Biochemist: The target is a polymerase nucleotidyl transferase domain-containing protein from Desulfuromonadales.

Target sequence: MPLSAGDRALALELKERLAGLGELVEFRVFGPRLRGDEARDMDVWAVFATVDGTLQMQVDAACIAVGFENGVTLCPLISSQNEASSPDAPPIVQKIRSEGVQI

Starting minibinder: MDLFEELKEEFEEAVKEFVEVLKESKNDEEFKKAVRELMIAVLAEPIYEIMEEFEHLDHEERFEINRELIKFAQELASEQMEKIEEELN

Backbone model:
Amino acid sequence: MPLSAGDRALALELKERLAGLGELVEFRVFGPRLRGDEARDMDVWAVFATVDGTLQMQVDAACIAVGFENGVTLCPLISSQNEASSPDAPPIVQKIRSEGVQI
Amino acid sequence: MDLFEELKEEFEEAVKEFVEVLKESKNDEEFKKAVRELMIAVLAEPIYEIMEEFEHLDHEERFEINRELIKFAQELASEQMEKIEEELN
Repeated sequence: MPLSAGDRALALELKERLAGLGELVEFRVFGPRLRGDEARDMDVWAVFATVDGTLQMQVDAACIAVGFENGVTLCPLISSQNEASSPDAPPIVQKIRSEGVQI
Repeated sequence: MDLFEELKEEFEEAVKEFVEVLKESKNDEEFKKAVRELMIAVLAEPIYEIMEEFEHLDHEERFEINRELIKFAQELASEQMEKIEEELN
């Protein structure tokens, strides 16, 4: 099911904030918003060249801030580029790569 | 330990320290900026610290726990913003 114009705009706003935190390689929406659910959650997958604890904290902070301003819960899953491209990537990552909507 | 009660207690204590700064905000943009900075300063770090307890779980399990912590943090922020706005009358 395609994303609404509003969901696309929200996802793009978050993507722009995350791109300021590191080298963002790929960004996808997955989960309930793709299934047409009217949930308040939007699940996003963000792939950065490298990931450490400082980046994870900054991503959570950006999601909280943008989500608060928009009345939505933005739920991030973060992968490093090496993890995201691995044939042994976790099942959730493999599913996102096949079903997630690239922004 | 209740993870959500720990987050709530840390947030409420930090808000007490910021109340006078927030009361001095006189327009929507300064108020919104103060709220964002408060949420960044008091919510993201405790969430990260809590998530360290779960480094041994798989990616999906950690993602779901993080979702619940973020959701709870936003609910707390909304509740505190209502109280602060009422006090600024």

Structural biologist: Nothing here is measured: the structures and all effects on binding are computed predictions.

Biochemist: What does L43F/R67A/Q74W do to the binder?

Structural biologist: Predicted binding is essentially unchanged. On helix 3, Ala67 gives up arginine's salt bridges to target Asp41 and Asp43. Trp74 trades a backbone hydrogen bond with target Val72 for one with Gly67, and lies against Phe68. Phe43, on helix 2, only grazes target Ile64. Gains and losses may cancel.

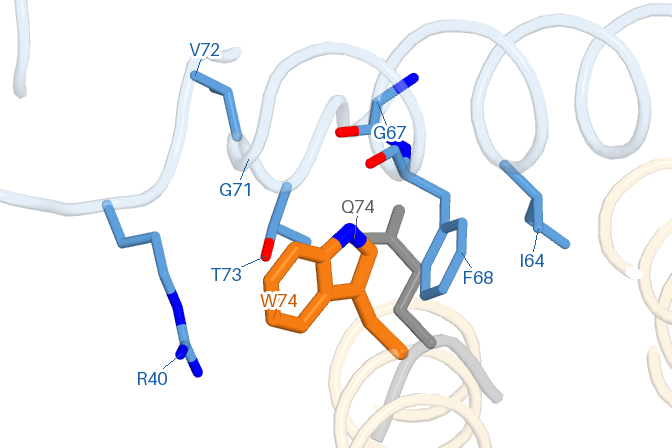
Q74W near target Gly67, Phe68 and Val72, with the old side chain gray, the new one orange and target residues blue. Dashes in these pictures mark polar contacts in a single prediction; only those that persist from model to model count as bonds in the text.

Biochemist: And I47E/F63S/S78V?

Structural biologist: The modelled interaction gets much weaker, and the binder shifts. Its Phe63 rested against target Phe30, Asp43, Cys75, Pro76 and Leu77; serine offers just a hydrogen bond to the Ile78 backbone. Positions 47 and 78 make little contact before or after, so losing the ring is the likeliest cause.

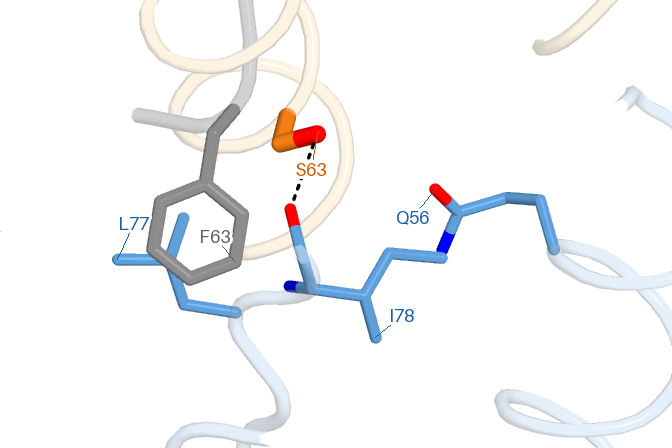
F63S near target Gln56, Leu77 and Ile78, with the old binder overlaid on the new pose.

Biochemist: What about V35F, on helix 2?

Structural biologist: It makes no appreciable difference to predicted binding. Neither side chain touches the target consistently, so the added bulk apparently goes unused.

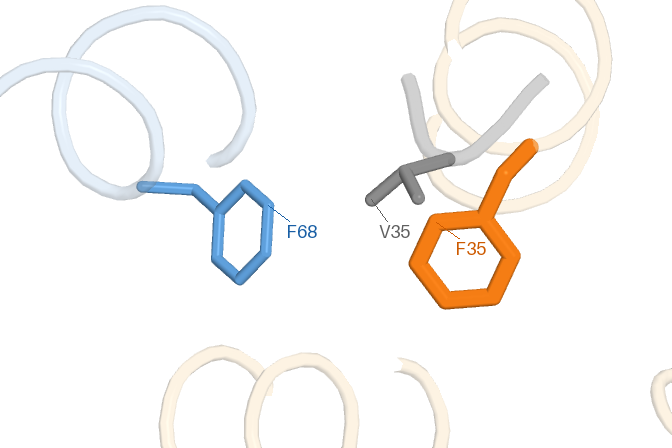
V35F, shown with target Phe68.

Biochemist: Suppose the change is R67K.

Structural biologist: Modelled binding holds steady. Lysine keeps the salt bridge to target Asp43 and the contact with Cys75. It loses the bridge to Asp41, which seems dispensable.

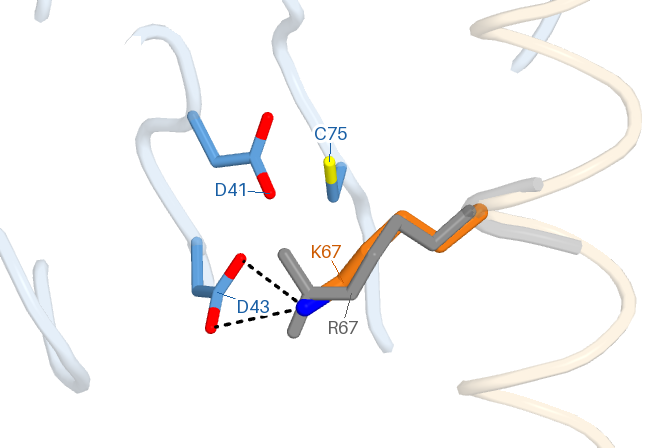
R67K beside target Asp41, Asp43 and Cys75.

Biochemist: How does I47T/N66D/I70R fare?

Structural biologist: It is predicted to weaken binding. Arg70 forms a salt bridge with target Asp60 but loses isoleucine's nonpolar contact with Ile64. Asp66 drops asparagine's hydrogen bond to Asp60, and the two acids may repel. Thr47 loses a marginal contact. Any of these could contribute.

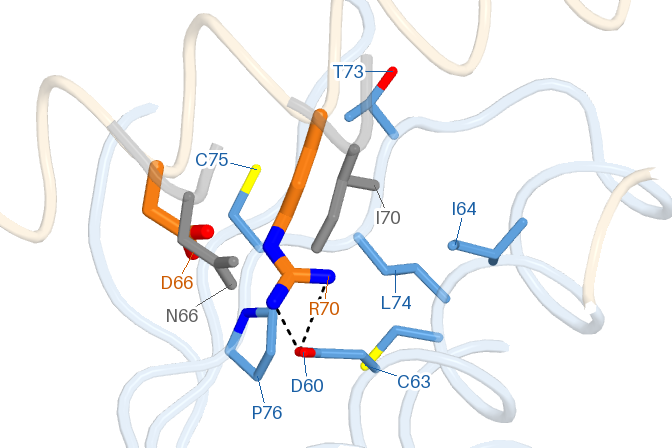
I70R and N66D near target Asp60, Ile64 and Pro76.

Biochemist: What happens with L43E/E45F/A77S?

Structural biologist: The modelled interaction weakens. Phe45 meets target Met57, as glutamate did. Glu43 brings a charge to the edge of target Ile64, and Ser77 loses most of alanine's contact with Phe68. Polar groups may suit those oily surfaces poorly.

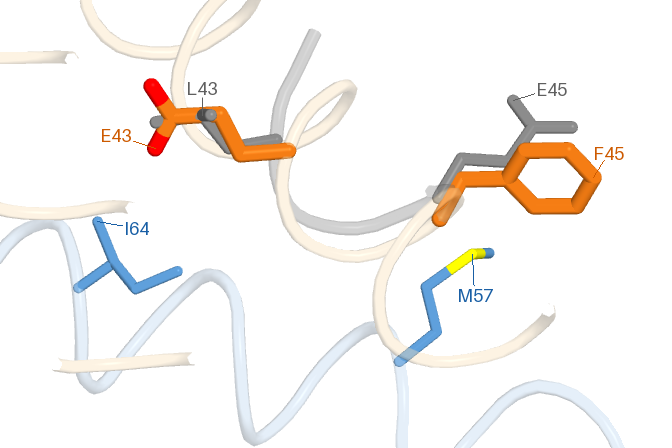
E45F and L43E with target Met57 and Ile64.

Biochemist: And F63W/I70Q/N89Q?

Structural biologist: Predicted binding is weaker than the baseline's. Trp63 reaches target Ile92 but leaves Cys75 and Pro76. Gln70 hydrogen-bonds to target Asp60 while giving up Ile64, and loop position 89 stays clear of the target. As with arginine, a polar contact at 70 may not repay the lost packing, though tryptophan could also be responsible.

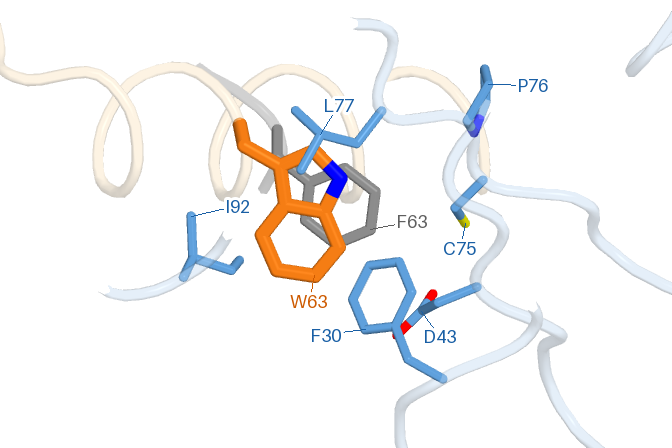
F63W among target Phe30, Cys75, Pro76, Leu77 and Ile92.

Biochemist: What comes of I40V/E60N/A73E?

Structural biologist: Binding is predicted to weaken, and the contacts don't explain why. Val40 keeps target Ala61 and adds Ile64 and Ala65. Binder position 60 still meets target Ile92, and position 73 still just brushes Ile64.

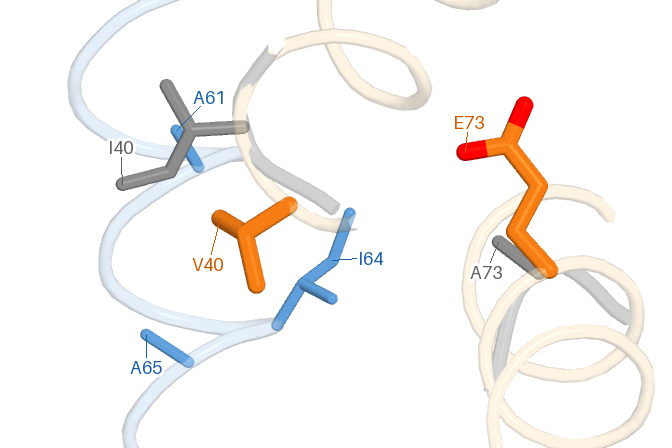
I40V and A73E near target Ala61, Ile64 and Ala65.

Biochemist: What does F63H do alone?

Structural biologist: The modelled interaction stays about level. Histidine keeps most of phenylalanine's packing, loses target Leu77, and hydrogen-bonds to Asp43 and the Pro76 backbone. This partly polar site appears to accept a polar ring.

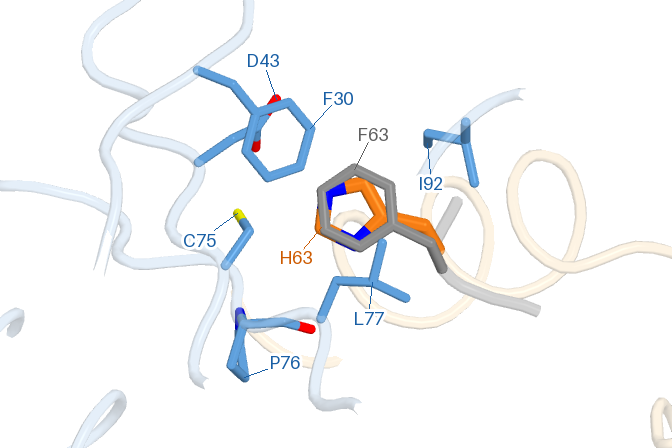
F63H among target Phe30, Asp43, Cys75 and Pro76.

Biochemist: How about I40V/I47R/Y48H, all on helix 2?

Structural biologist: They are predicted to weaken binding. Tyr48 covered target Gly53, Gln56 and Met57, whereas histidine holds only Met57. Val40 now hardly reaches target Ala61. Arg47 forms a salt bridge with target Asp60, but the binder's Asn66 loses its hydrogen bond there, so the new bridge may merely displace an existing partner.

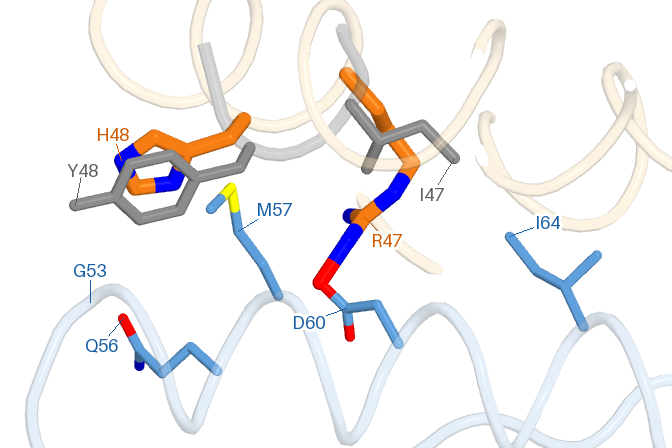
Y48H and I47R near target Gly53, Gln56, Met57 and Asp60.

Biochemist: And R67Q?

Structural biologist: Predicted binding hardly moves. Glutamine replaces the salt bridges with a hydrogen bond to target Asp43 and still touches Cys75. A positive charge seems optional here, despite the neighboring acids.

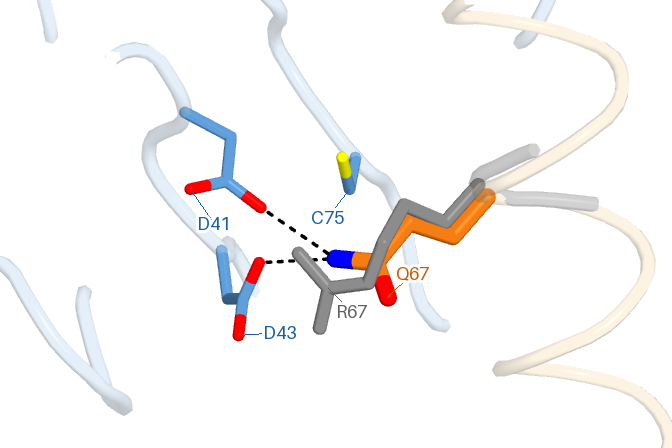
R67Q beside target Asp41, Asp43 and Cys75.

Biochemist: What does Y48S/F63V/K71I give?

Structural biologist: A weaker modelled interaction. Ser48 retains only target Met57, and Val63 only Leu77. Ile71 exchanges lysine's salt bridge with target Asp41 for contact with Thr73. Removing both aromatic rings probably costs most, although no change is isolated.

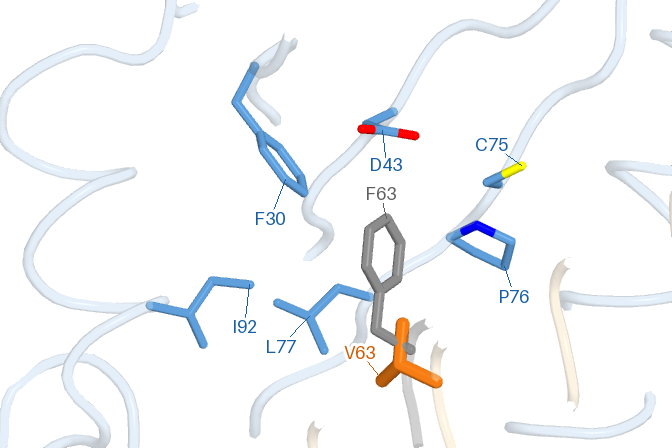
F63V with target Phe30, Cys75, Pro76 and Leu77.

Biochemist: What about N66H, on helix 3?

Structural biologist: It is predicted to strengthen binding, and this variant becomes the baseline. Histidine preserves asparagine's hydrogen bond to target Asp60 and also sets its ring against Asp60 and Pro76. Adding packing while keeping the polar partner plausibly explains the gain.

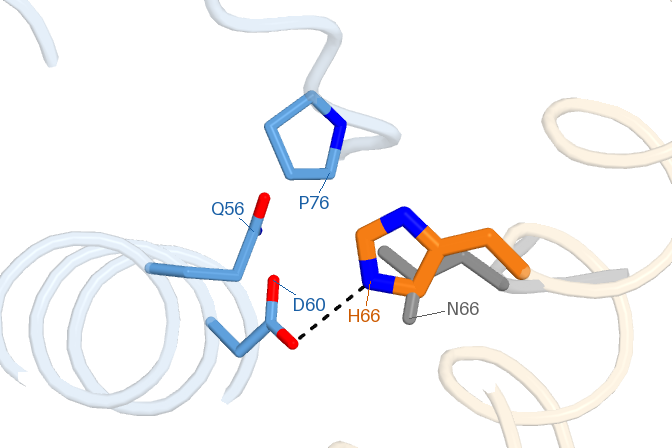
N66H near target Gln56, Asp60 and Pro76.

Biochemist: On that baseline, what does K71I/A77L/S78N do?

Structural biologist: The modelled interaction gets stronger, so all three carry forward. Leu77 settles against target Phe68, which alanine only skimmed in this baseline, and Asn78 touches that ring as serine did. Ile71 keeps target Thr73 but loses the Asp41 salt bridge. Better nonpolar cover of Phe68 is a reasonable explanation, though the credit belongs to the set.

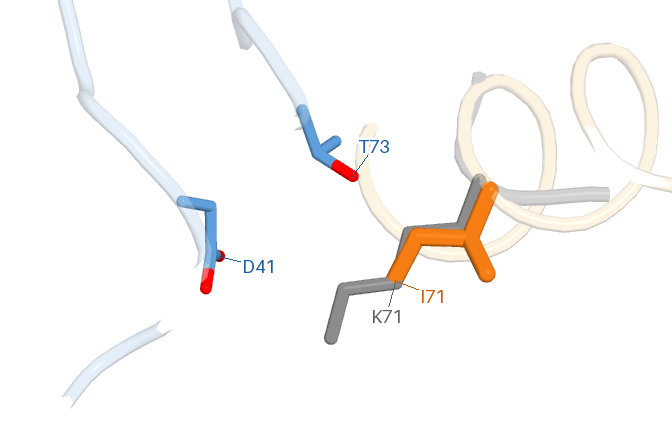
K71I beside target Asp41 and Thr73.

Biochemist: And K33R, on helix 2?

Structural biologist: Predicted binding is much the same. Lysine formed a salt bridge with target Glu69, which arginine scarcely reaches, so that pairing probably contributes little.

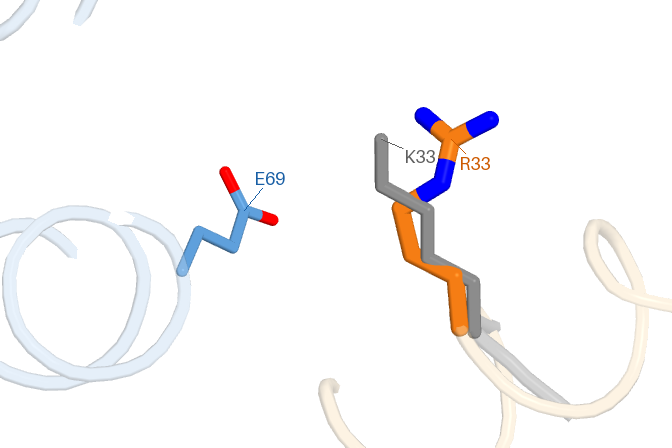
K33R with target Glu69.

Biochemist: How does K33S/H59F/I70V turn out?

Structural biologist: It is predicted to weaken binding. Phe59 extends histidine's contact with target Pro90 to Leu77, Ile92 and Val93, but the binder's Phe63 loses Cys75 and Pro76. The shorter Val70 only brushes target Asp60 and Ile64, and Ser33 loses the bridge to Glu69. Looser central packing may outweigh the gain at the edge.

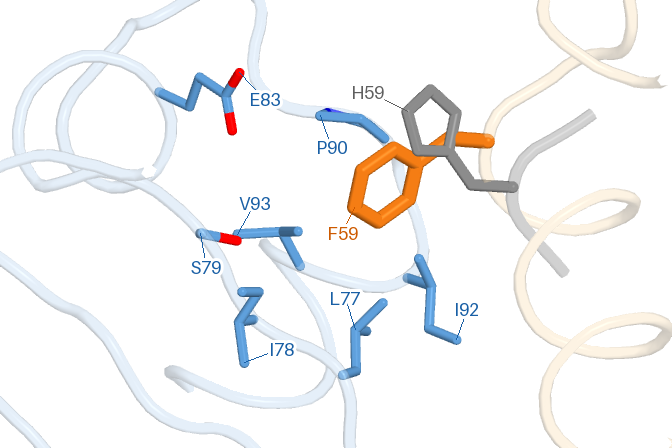
H59F near target Leu77, Pro90, Ile92 and Val93.

Biochemist: What about E37Q/E60K/L77I?

Structural biologist: The modelled interaction is about as strong as before. Gln37 removes both a salt bridge with target Arg17 and a like-charge approach to Glu69, which may offset each other. Binder position 60 remains marginal beside target Ile92, and Ile77 takes over leucine's contact with Phe68.

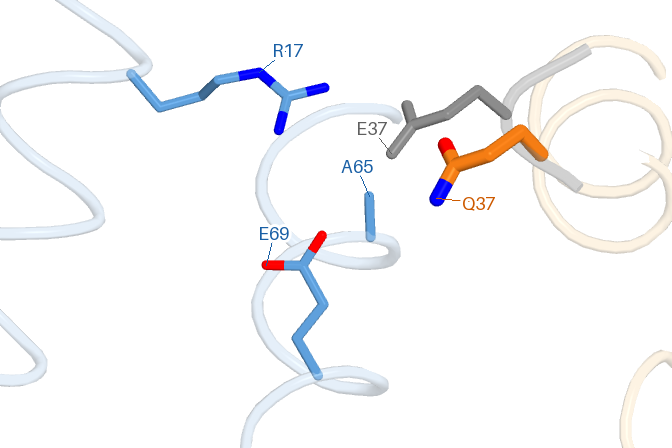
E37Q near target Arg17, Ala65 and Glu69.

Biochemist: And E45Q/F63W/I70M?

Structural biologist: Binding is predicted to strengthen, making this the new baseline. Met70 keeps target Asp60 and Ile64 and adds Pro76, while Gln45 eases away from Met57. Trp63 meets the same target residues as the baseline's phenylalanine, this time including Cys75 and Pro76. Tryptophan also appeared in a weaker variant, with Gln70, so its value may depend on its neighbors, perhaps the flexible, nonpolar methionine.

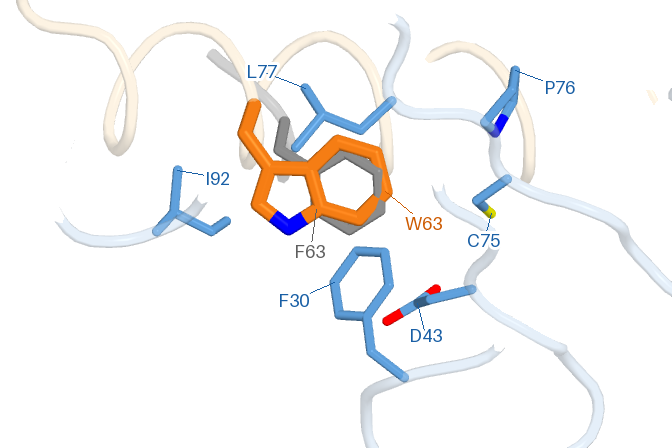
F63W among target Phe30, Asp43, Cys75, Pro76, Leu77 and Ile92.

Biochemist: What does P46L/Q74L/E79K do?

Structural biologist: Predicted binding stays roughly where it was. Leu74 loses glutamine's hydrogen bond to the target Ile64 backbone, keeps Gly67 and Thr73, and gains Phe68, apparently an even trade. Binder positions 46 and 79 make no lasting contact either way.

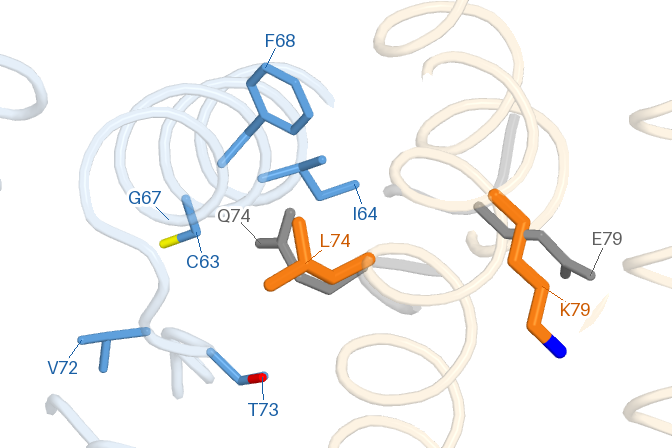
Q74L and E79K, shown with target Ile64, Gly67, Phe68 and Thr73.

Biochemist: Which design is best overall?

Structural biologist: The one combining N66H, K71I/A77L/S78N and E45Q/F63W/I70M. Its interface is modelled with confidence, and it is predicted to bind much more strongly than the starting design.

Final sequence: MDLFEELKEEFEEAVKEFVEVLKESKNDEEFKKAVRELMIAVLAQPIYEIMEEFEHLDHEERWEIHRELMIFAQELLNEQMEKIEEELN

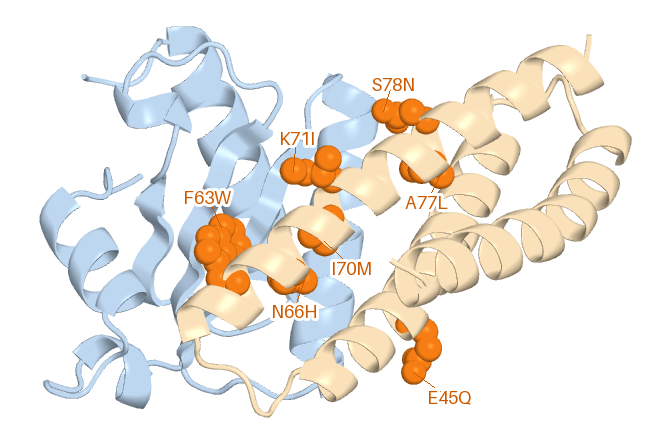
The final complex, with the target pale blue, the binder pale orange and side chains that differ from the start as orange spheres.

Biochemist: So what does this target want from a binder?

Structural biologist: The predictions favor close packing along binder helix 3. Position 63 suits a ring against target Phe30, Cys75, Pro76 and Leu77: histidine matches phenylalanine, and tryptophan fits in the best design. Position 66 favors histidine, which both hydrogen-bonds to target Asp60 and packs against Pro76. Position 70 appears to need a sizeable nonpolar side chain over target Ile64, and 77 suits leucine or isoleucine against Phe68. On helix 2, the predictions favor keeping Ile40 against target Ala61 and Tyr48 across Gly53, Gln56 and Met57. Binder positions 33, 67 and 74 tolerate substitution, and individual salt bridges seem to matter little.

The predictions argue against small side chains at binder positions 48 and 63, valine at 40, an acid at 66, and polar or shorter residues at 70, although that evidence comes from combined changes. Variants that add a salt bridge to target Asp60 while losing packing nearby are also predicted to bind more weakly.